# Designing a minibinder against a Kitasatospora ACT domain protein

A tyrosine stands among aliphatic and charged side chains on a beta strand of the target, an ACT domain-containing protein from unclassified Kitasatospora. A 66-residue helical minibinder lies across this surface. All structures and changes in binding described here come from computation, not experiment.

Target sequence: METVVLVFRDSTVTLGRIAELLAPLGAVASEENLVSISTSGSRSYLVSVSDPEAEGLFDEWPTTLCPVSPVAAFSLDYRDPGIVLGIVESLAGRFEVLVDTNYGTVVPGGALVIDMLRGQDSPPTPPVGR

Starting binder: MSEEEIRRLYEEIVRRIEEVAEENPRMGRILLRAAEIFPQGGPDLEEARELLEEILRRLERWEAWQ

This is the structural model for those sequences.
Amino acid sequence: METVVLVFRDSTVTLGRIAELLAPLGAVASEENLVSISTSGSRSYLVSVSDPEAEGLFDEWPTTLCPVSPVAAFSLDYRDPGIVLGIVESLAGRFEVLVDTNYGTVVPGGALVIDMLRGQDSPPTPPVGR
Amino acid sequence: MSEEEIRRLYEEIVRRIEEVAEENPRMGRILLRAAEIFPQGGPDLEEARELLEEILRRLERWEAWQ
């Protein structure tokens, strides 16, 4: 299981709105701060990041991509990278979303490709000099 | 696995994540958010067991690389 971070420039984006949009992918809002997504025998989870700036989430981001506060941010914990592409494509069709892959890559959601997520089928790469 | 055994596994995982966070605060926060899905009460016991075992395997791989 791996993690990507989703950041929306629109701070009004909530887990409830995301669950409604992703319902065709099997999204269910089970708690105030949790959405589970079950499709094709693969389960993924979305959890809110309450204070992304306080966590230093953007400290290593390219300056041109750094969002202006306030934002909405979420962790997506996933097993199947193909499901992540489907999730991000659906979200990017409605919102301006940025994806941090946690392996040095930050891209707009429309630019996410499967190769950026290939670490799921191999041991995690060691953290790069951070 | 009983609910009590799953809770003990969760507590052990959190303690090990705290050690990760000393060396890599970002990775520690990522792992902790994933583990905290369990106490939020969304997953049933079988789903909670699978989640925590996957986080444990992720911790073991990270520790092996240190």
């Amino acid at each position: 299981m791996e993690t990507v971070v989703l950041v929306f420039r629109d701070s009004t984006v909530t887990l409830g709105r995301i669950a409604e949009l992703l319902a065709p992918l099997g999204a269910v809002a089970s708690e105030e701060n949790l959405v589970s997504i079950s499709t094709s025998g693969s389960r993924s989870y979305l959890v809110s990041v309450s204070d992304p700036e306080a966590e230093g989430l953007f400290d290593e981001w390219p300056t041109t991509l750094c969002p202006v506060s306030p934002v909405a941010a979420f962790s997506l914990d996933y097993r199947d990278p193909g499901i992540v592409l489907g999730i991000v494509e659906s979200l990017a069709g409605r919102f301006e979303v940025l994806v941090d892959t946690n392996y040095g890559t930050v891209v707009p959601g429309g630019a996410l490709v499967i190769d950026m997520l290939r670490g799921q089928d191999s041991p995690p790469t060691p953290p790069v000099g951070r | 696995m009983s609910e009590e055994e799953i809770r003990r596994l969760y507590e052990e995982i959190v303690r090990r994540i705290e050690e990760v966070a000393e060396e890599n605060p970002r990775m520690g926060r990522i792992l902790l958010r994933a583990a905290e899905i369990f106490p939020q009460g969304g997953p049933d016991l079988e789903e909670a067991r699978e989640l925590l075992e996957e986080i444990l395997r992720r911790l073991e791989r990270w520790e092996a690389w240190q």

The binder's second helix runs past that tyrosine, target Tyr45, while its third covers the target's N-terminus. Each round mutates the parent, meaning the best design so far.

## Round 1: Pro25 to Arg

Binder Pro25, early in the second helix, has no steady target contact. Arginine here is predicted to be very damaging, and the model cannot place the binder with confidence. Proline may help start the helix.

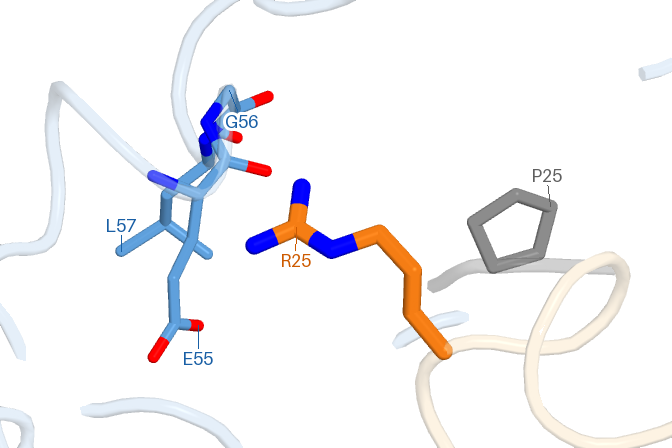
Pro25 to Arg, overlaid on the parent's pose near target Glu55 and Leu57, with the old side chain gray, the new orange and target residues blue. Each close-up shows one of several predicted models, with close polar atoms joined by dashes; some don't hold up in repeat predictions, and the text doesn't count them.

## Round 2: Pro25 to Arg, Arg26 to Lys, Arg58 to Gln

Pro25 makes no lasting contact, Arg26 binds target Asp100 and Asn102, and Arg58 meets target Glu2 and Thr3. By the model, the variant is much less likely to bind. Arg25 reaches target Glu55 and Asp59, but Lys26 keeps only Asp100 and Gln58 hardly engages. A new salt bridge apparently does not guarantee a gain.

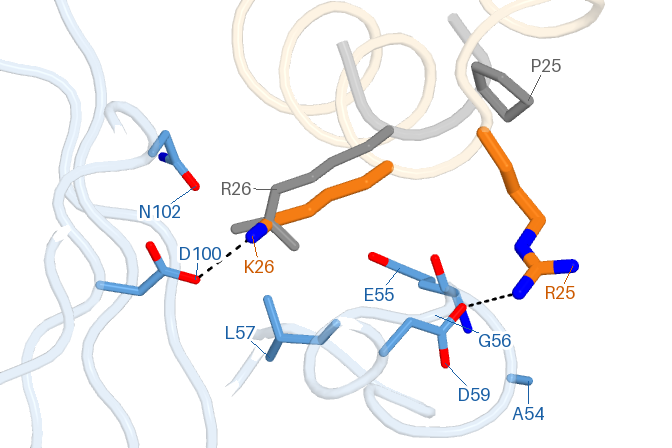
Arg26 to Lys and Pro25 to Arg, with target Glu55, Asp59 and Asp100.

## Round 3: Arg26 to Lys, Ile37 to Thr, Gly41 to Ala

Besides Arg26, this round changes Ile37, which rests on target Leu34, Tyr45 and Val47, and Gly41, which grazes target Glu31. The set is predicted to be damaging. Lys26 lets go of target Asn102, Thr37 loses Val47, and Ala41 only brushes Leu34. Thinner hydrophobic packing may contribute.

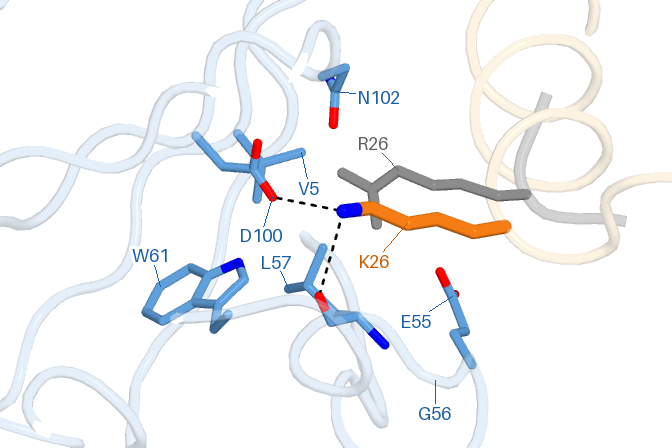
Arg26 to Lys, with target Asp100 and Asn102.

## Round 4: Pro25 to Arg, Arg26 to Lys, Gly41 to Ala

Of these residues, only Arg26 grips the target, at Asp100 and Asn102. The model finds binding less likely. Lys26 pairs with target Glu60 and Asp100, while Arg25 and Ala41 add little. Binder Arg33 loses its hydrogen bond to target Ser75, a possible cost.

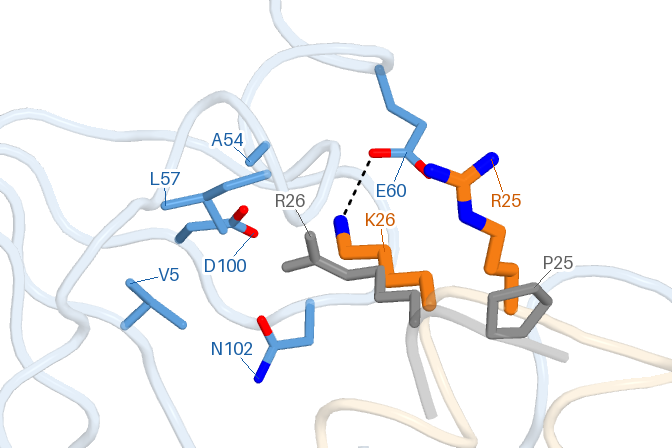
Arg26 to Lys and Pro25 to Arg, with target Ala54, Glu60 and Asp100.

## Round 5: Gly41 to Ala

Gly41, marginally in touch with target Glu31, now changes alone. The mutation is predicted to be damaging. Ala41 finds no steady partner, and the binder loses its Ser75 hydrogen bond and some packing on target Val47 and Tyr45. The methyl group may unsettle nearby contacts without supplying its own.

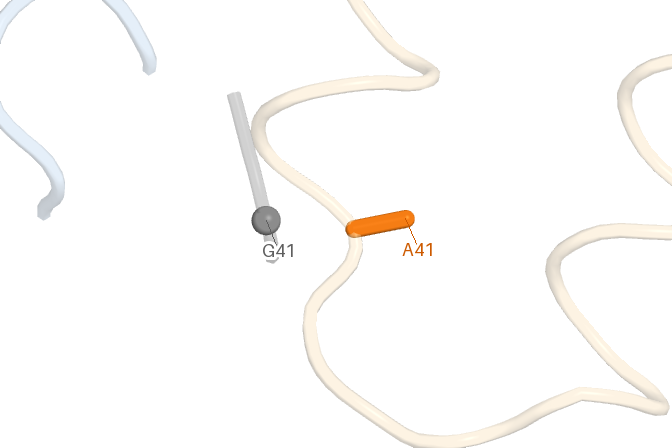
Gly41 to Ala, with the old binder overlaid on the new pose and no target residue close enough to draw.

## Round 6: Arg26 to Ala, Ile37 to Phe, Gln66 to Asn

Arg26 holds target Asp100 and Asn102, Ile37 fills the patch beside target Tyr45, and Gln66 is free. Binding becomes far less likely, by the model, and no reliable pose emerges. Either the lost charge or the bulky ring could be responsible.

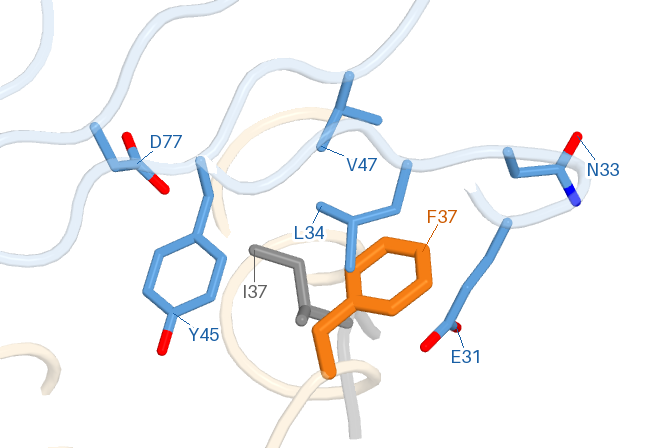
Ile37 to Phe, with target Leu34, Tyr45 and Val47.

## Round 7: Arg26 to Ile, Gln40 to Tyr, Glu47 to Tyr

Arg26 pairs with target Asp100, Gln40 skims the target's Leu34 region, and Glu47 binds target Arg43 and Tyr45. The prediction is severe damage. The binder shifts, with Ile26 against target Asn102 and Pro124, Tyr40 against Leu34, and Tyr47 hydrogen-bonded to Arg43 and Tyr45. These contacts probably cannot replace the lost salt bridges.

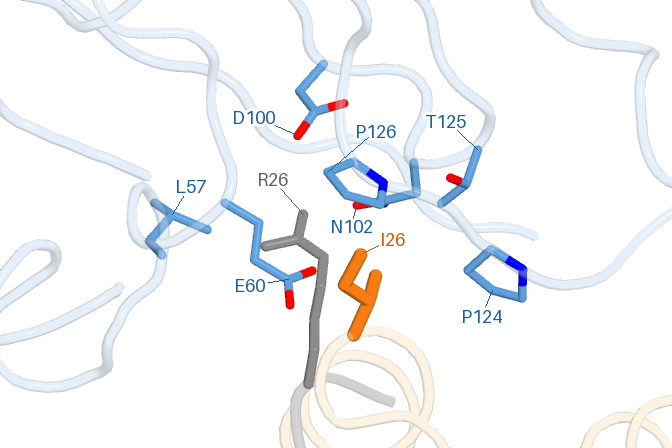
Arg26 to Ile, with target Asp100, Asn102 and Pro124.

## Round 8: Gly42 to Tyr, Arg58 to Gln, Trp65 to Phe

Gly42 lies in a loop near target Leu34, Arg58 contacts target Glu2 and Thr3, and Trp65 leans on target Pro123. This variant is much less likely to bind, by the model. Phe65 packs along target Asp121 to Pro123, but Tyr42 and Gln58 contribute little. The loop may need glycine's flexibility, though nothing isolates that effect.

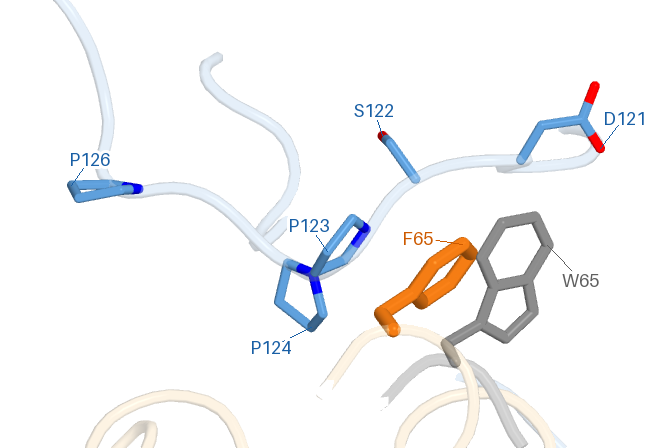
Trp65 to Phe, with target Asp121, Ser122 and Pro123.

## Round 9: Arg29 to Asn, Phe38 to Tyr, Arg58 to Gln

Arg29 forms a salt bridge and a backbone hydrogen bond with target Glu55, Phe38 has no steady partner, and Arg58 meets target Glu2 and Thr3. The combination is predicted to be advantageous and becomes the parent. Asn29 merely packs on Glu55, Tyr38 stays clear, and Gln58 makes only glancing contact, so the contacts do not explain the gain.

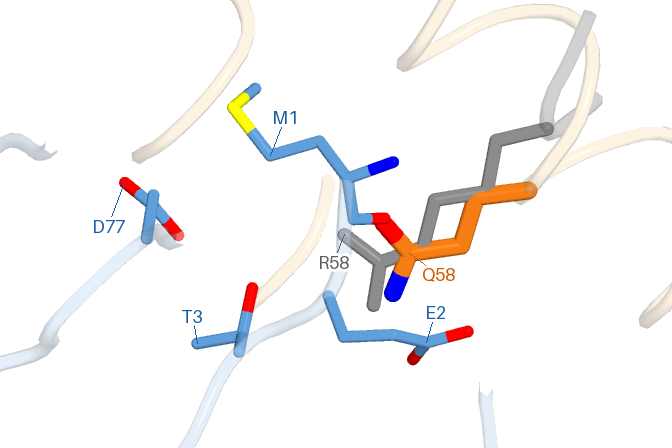
Arg58 to Gln, with target Met1, Glu2 and Thr3.

## Round 10: Arg33 to Ile, Glu47 to Tyr, Leu51 to Val

Arg33 lies across target Val47 and Val49 and binds Glu55 and Ser75. Glu47 engages target Arg43, Tyr45 and Arg79, and Leu51 touches target Met1. Changing them is predicted to be highly damaging, leaving no dependable pose. Removing charged anchors from both helices is a plausible cause.

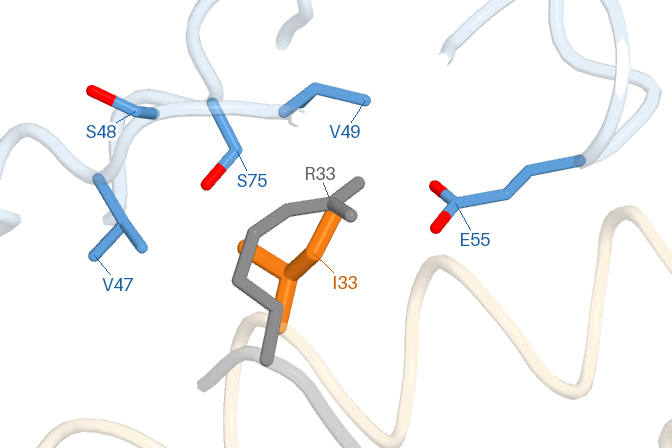
Arg33 to Ile, with target Val47, Val49, Glu55 and Ser75.

## Round 11: Arg26 to Lys

In this parent, Arg26 packs on target Leu57 and binds Asp100 and Asn102. Lysine makes the design more likely to bind, by the model, and is carried forward. It keeps Leu57 and the Asp100 salt bridge, so the Asn102 hydrogen bond looks dispensable. New packing by binder Leu51 on target Tyr45 and binder Trp62 on target Tyr103 may help. Earlier losses with Lys26 could reflect its companion mutations or the different parent.

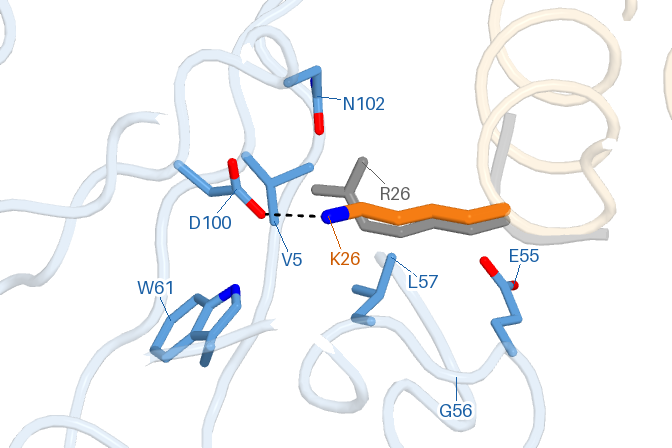
Arg26 to Lys, with target Leu57, Asp100 and Asn102.

## Round 12: Arg33 to Ser, Gln40 to Arg, Glu54 to Ala

Arg33 links target Glu55 and Ser75, Gln40 skims target Leu34, and Glu54 packs on target Met1 and pairs with Arg79. The model rates binding far less likely and settles on no pose. Serine and alanine presumably lack both the reach and the charge needed here.

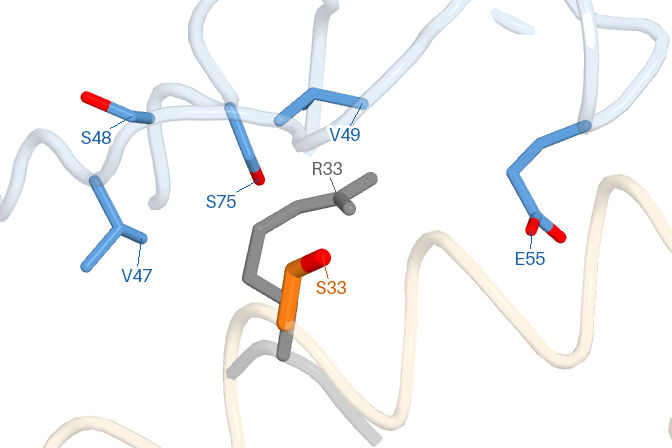
Arg33 to Ser, with target Val49, Glu55 and Ser75.

## Round 13: Pro25 to Arg

Pro25 still has no steady partner in the updated parent. Arginine is again predicted to do heavy damage, with the binder's placement uncertain. The repeat suggests that proline matters through the binder's own shape.

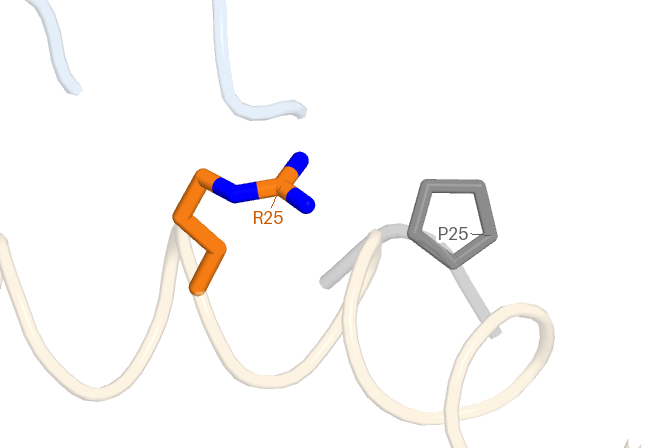
Pro25 to Arg, overlaid on the parent's pose, with no target residue close enough to draw.

## Round 14: Ile37 to Thr

Ile37 sits on target Leu34, Tyr45 and Val47. With threonine alone, the design is much less likely to bind, by the model. Thr37 loses Tyr45, although binder Tyr38 now reaches that ring and target Asp77. A smaller, polar side chain probably suits this hydrophobic patch poorly.

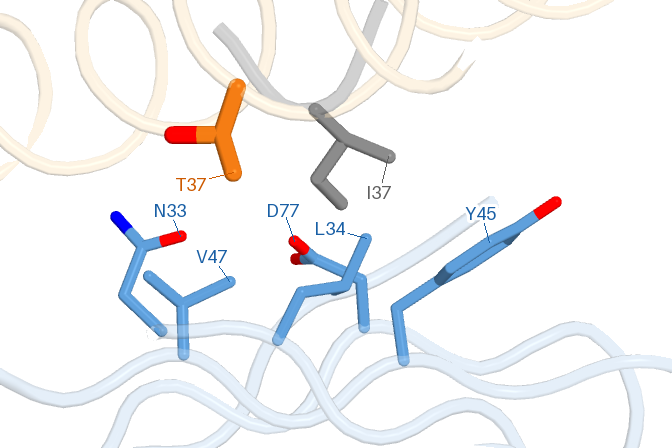
Ile37 to Thr, with target Leu34, Tyr45 and Val47.

## Round 15: Asn29 to Lys, Ile37 to Thr, Gln40 to Asn

Asn29 rests on target Glu55, Ile37 covers the hydrophobic patch, and Gln40 skirts it. Together the mutations are predicted to be very damaging. Lys29 packs on Glu55 without a salt bridge, Thr37 retains only target Val47, and Asn40 loses touch. Given round 14, threonine could account for much of the loss.

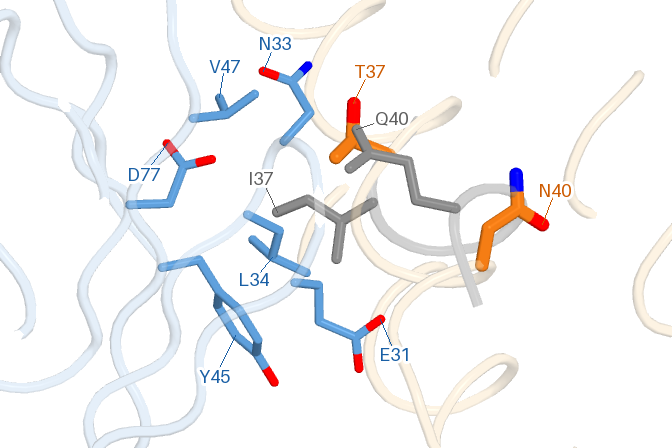
Ile37 to Thr and Gln40 to Asn, with target Leu34, Tyr45 and Val47.

## Round 16: Glu50 to Lys, Arg61 to Leu, Trp65 to Asp

Glu50 lies near target Arg79, Arg61 pairs with target Glu2, and Trp65 packs on target Pro124. Modelled binding becomes less likely. Lys50 brings positive charge beside Arg79, Leu61 trades its salt bridge for Pro124, and Asp65 scarcely meets the target. Repulsion and lost aromatic packing may both count.

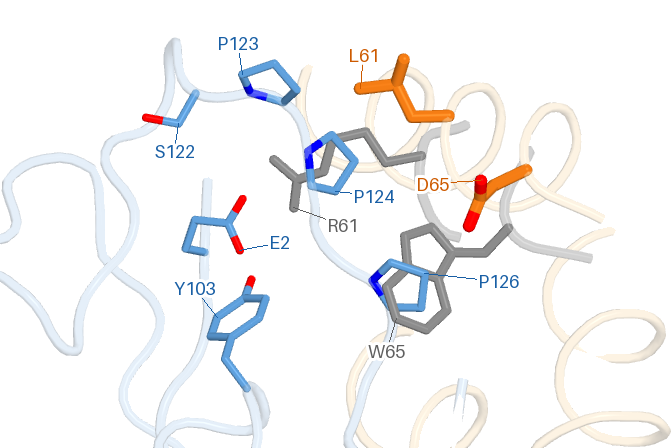
Trp65 to Asp and Arg61 to Leu, with target Glu2, Pro123 and Pro124.

## Round 17: Arg33 to Glu, Gln40 to Ala, Glu47 to Asp

Arg33 pairs with target Glu55, Gln40 brushes target Leu34, and Glu47 reaches target Arg43, Tyr45 and Arg79. The predicted damage is large, and no convincing pose remains. Glu33 would face the like-charged Glu55, and Asp47 may fall short of its partners.

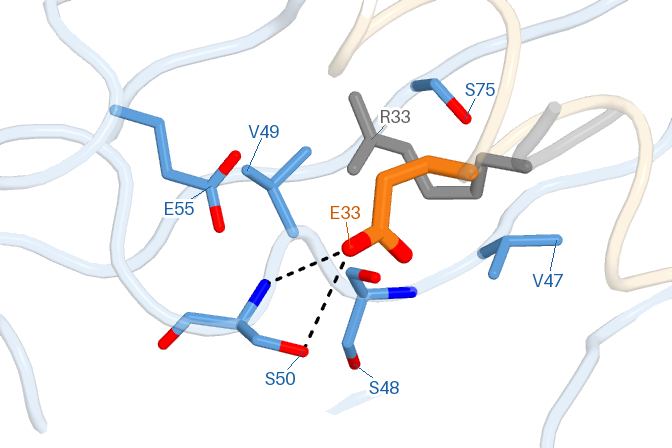
Arg33 to Glu, with target Val49, Glu55 and Ser75.

## Round 18: Asn29 to His, Gly41 to Leu, Ala64 to Glu

Asn29 packs on target Glu55, while Gly41 only grazes target Glu31 and Ala64 target Pro126 and Pro127. The variant is more likely to bind, by the model, and becomes the parent. His29 keeps Glu55, Glu64 has no steady partner, and Leu41 packs on target Tyr45 as binder Glu47 and Leu51 stop doing so. Leucine may reach a surface that alanine could not, but its share of the gain is unknown.

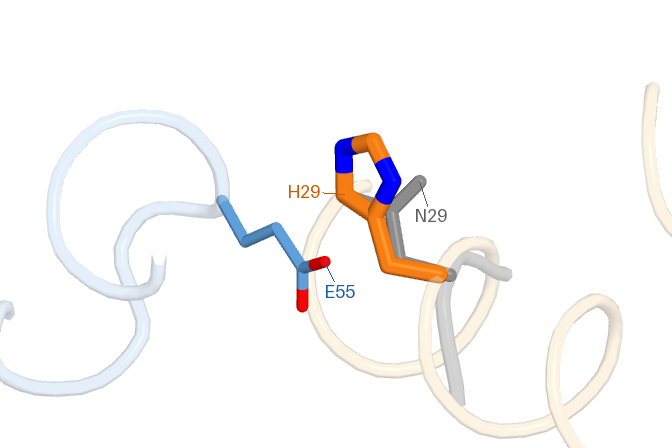
Asn29 to His, with target Glu55.

## Round 19: Glu47 to Ser, Gln58 to Met, Gln66 to Asp

Glu47 engages target Arg43, Tyr45 and Arg79, Gln58 now hydrogen-bonds to the backbone of target Met1, and Gln66 is free. These mutations are predicted to be strongly damaging. Ser47 keeps only a hydrogen bond to Arg43, Met58 just packs on Met1, and Asp66 stays unengaged. Losing the acid beside the target's arginines is a likely factor.

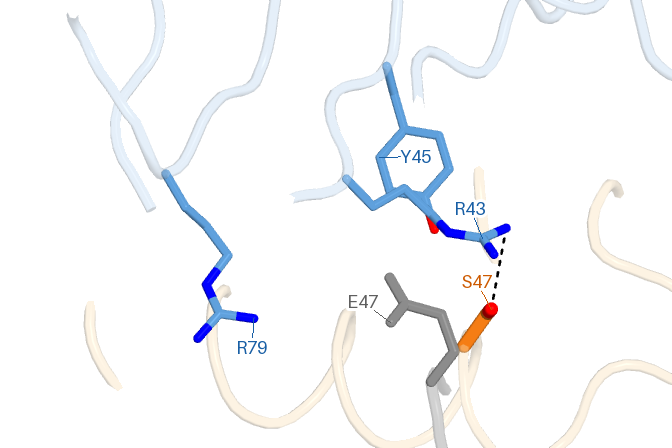
Glu47 to Ser, with target Arg43, Tyr45 and Arg79.

## The final design

The round 18 design is the best overall and, by the model, far more likely to bind than the start, with a confidently predicted interface. It carries Arg26 to Lys, Arg29 to His, Phe38 to Tyr, Gly41 to Leu, Arg58 to Gln and Ala64 to Glu.

Final binder: MSEEEIRRLYEEIVRRIEEVAEENPKMGHILLRAAEIYPQLGPDLEEARELLEEILRQLERWEEWQ

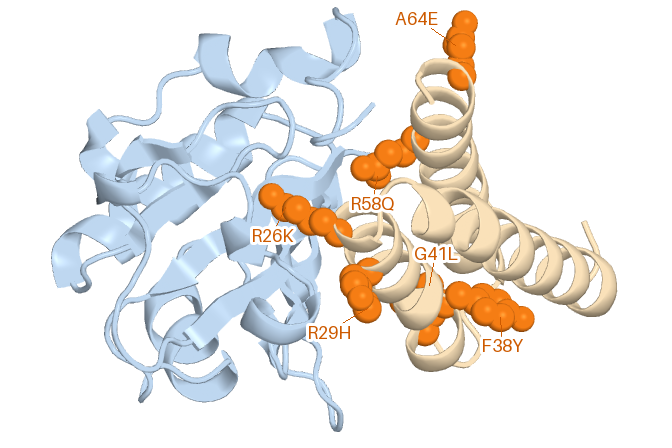
The final complex, with the target pale blue, the binder pale orange and side chains that differ from the start as orange spheres.

## What this target wants

The predictions favor hydrophobic cover for target Leu34, Tyr45 and Val47, supplied by binder Ile37 with Leu41 alongside. Around that patch they favor long, complementary charges: binder Lys26 for target Asp100, Arg33 for target Glu55, Glu47 and Glu54 for target Arg79, and Arg61 for target Glu2. Binder Trp62 and Trp65 provide aromatic packing on target Tyr103 and Pro124. Most of these preferences are inferred from grouped mutations. Binder positions 29 and 58 do not appear to need arginine.

Single mutations argue against arginine at binder position 25, threonine at 37 and alanine at 41. Grouped ones also disfavor shortening or neutralizing the charged anchors and placing like charges opposite target Glu55 or Arg79.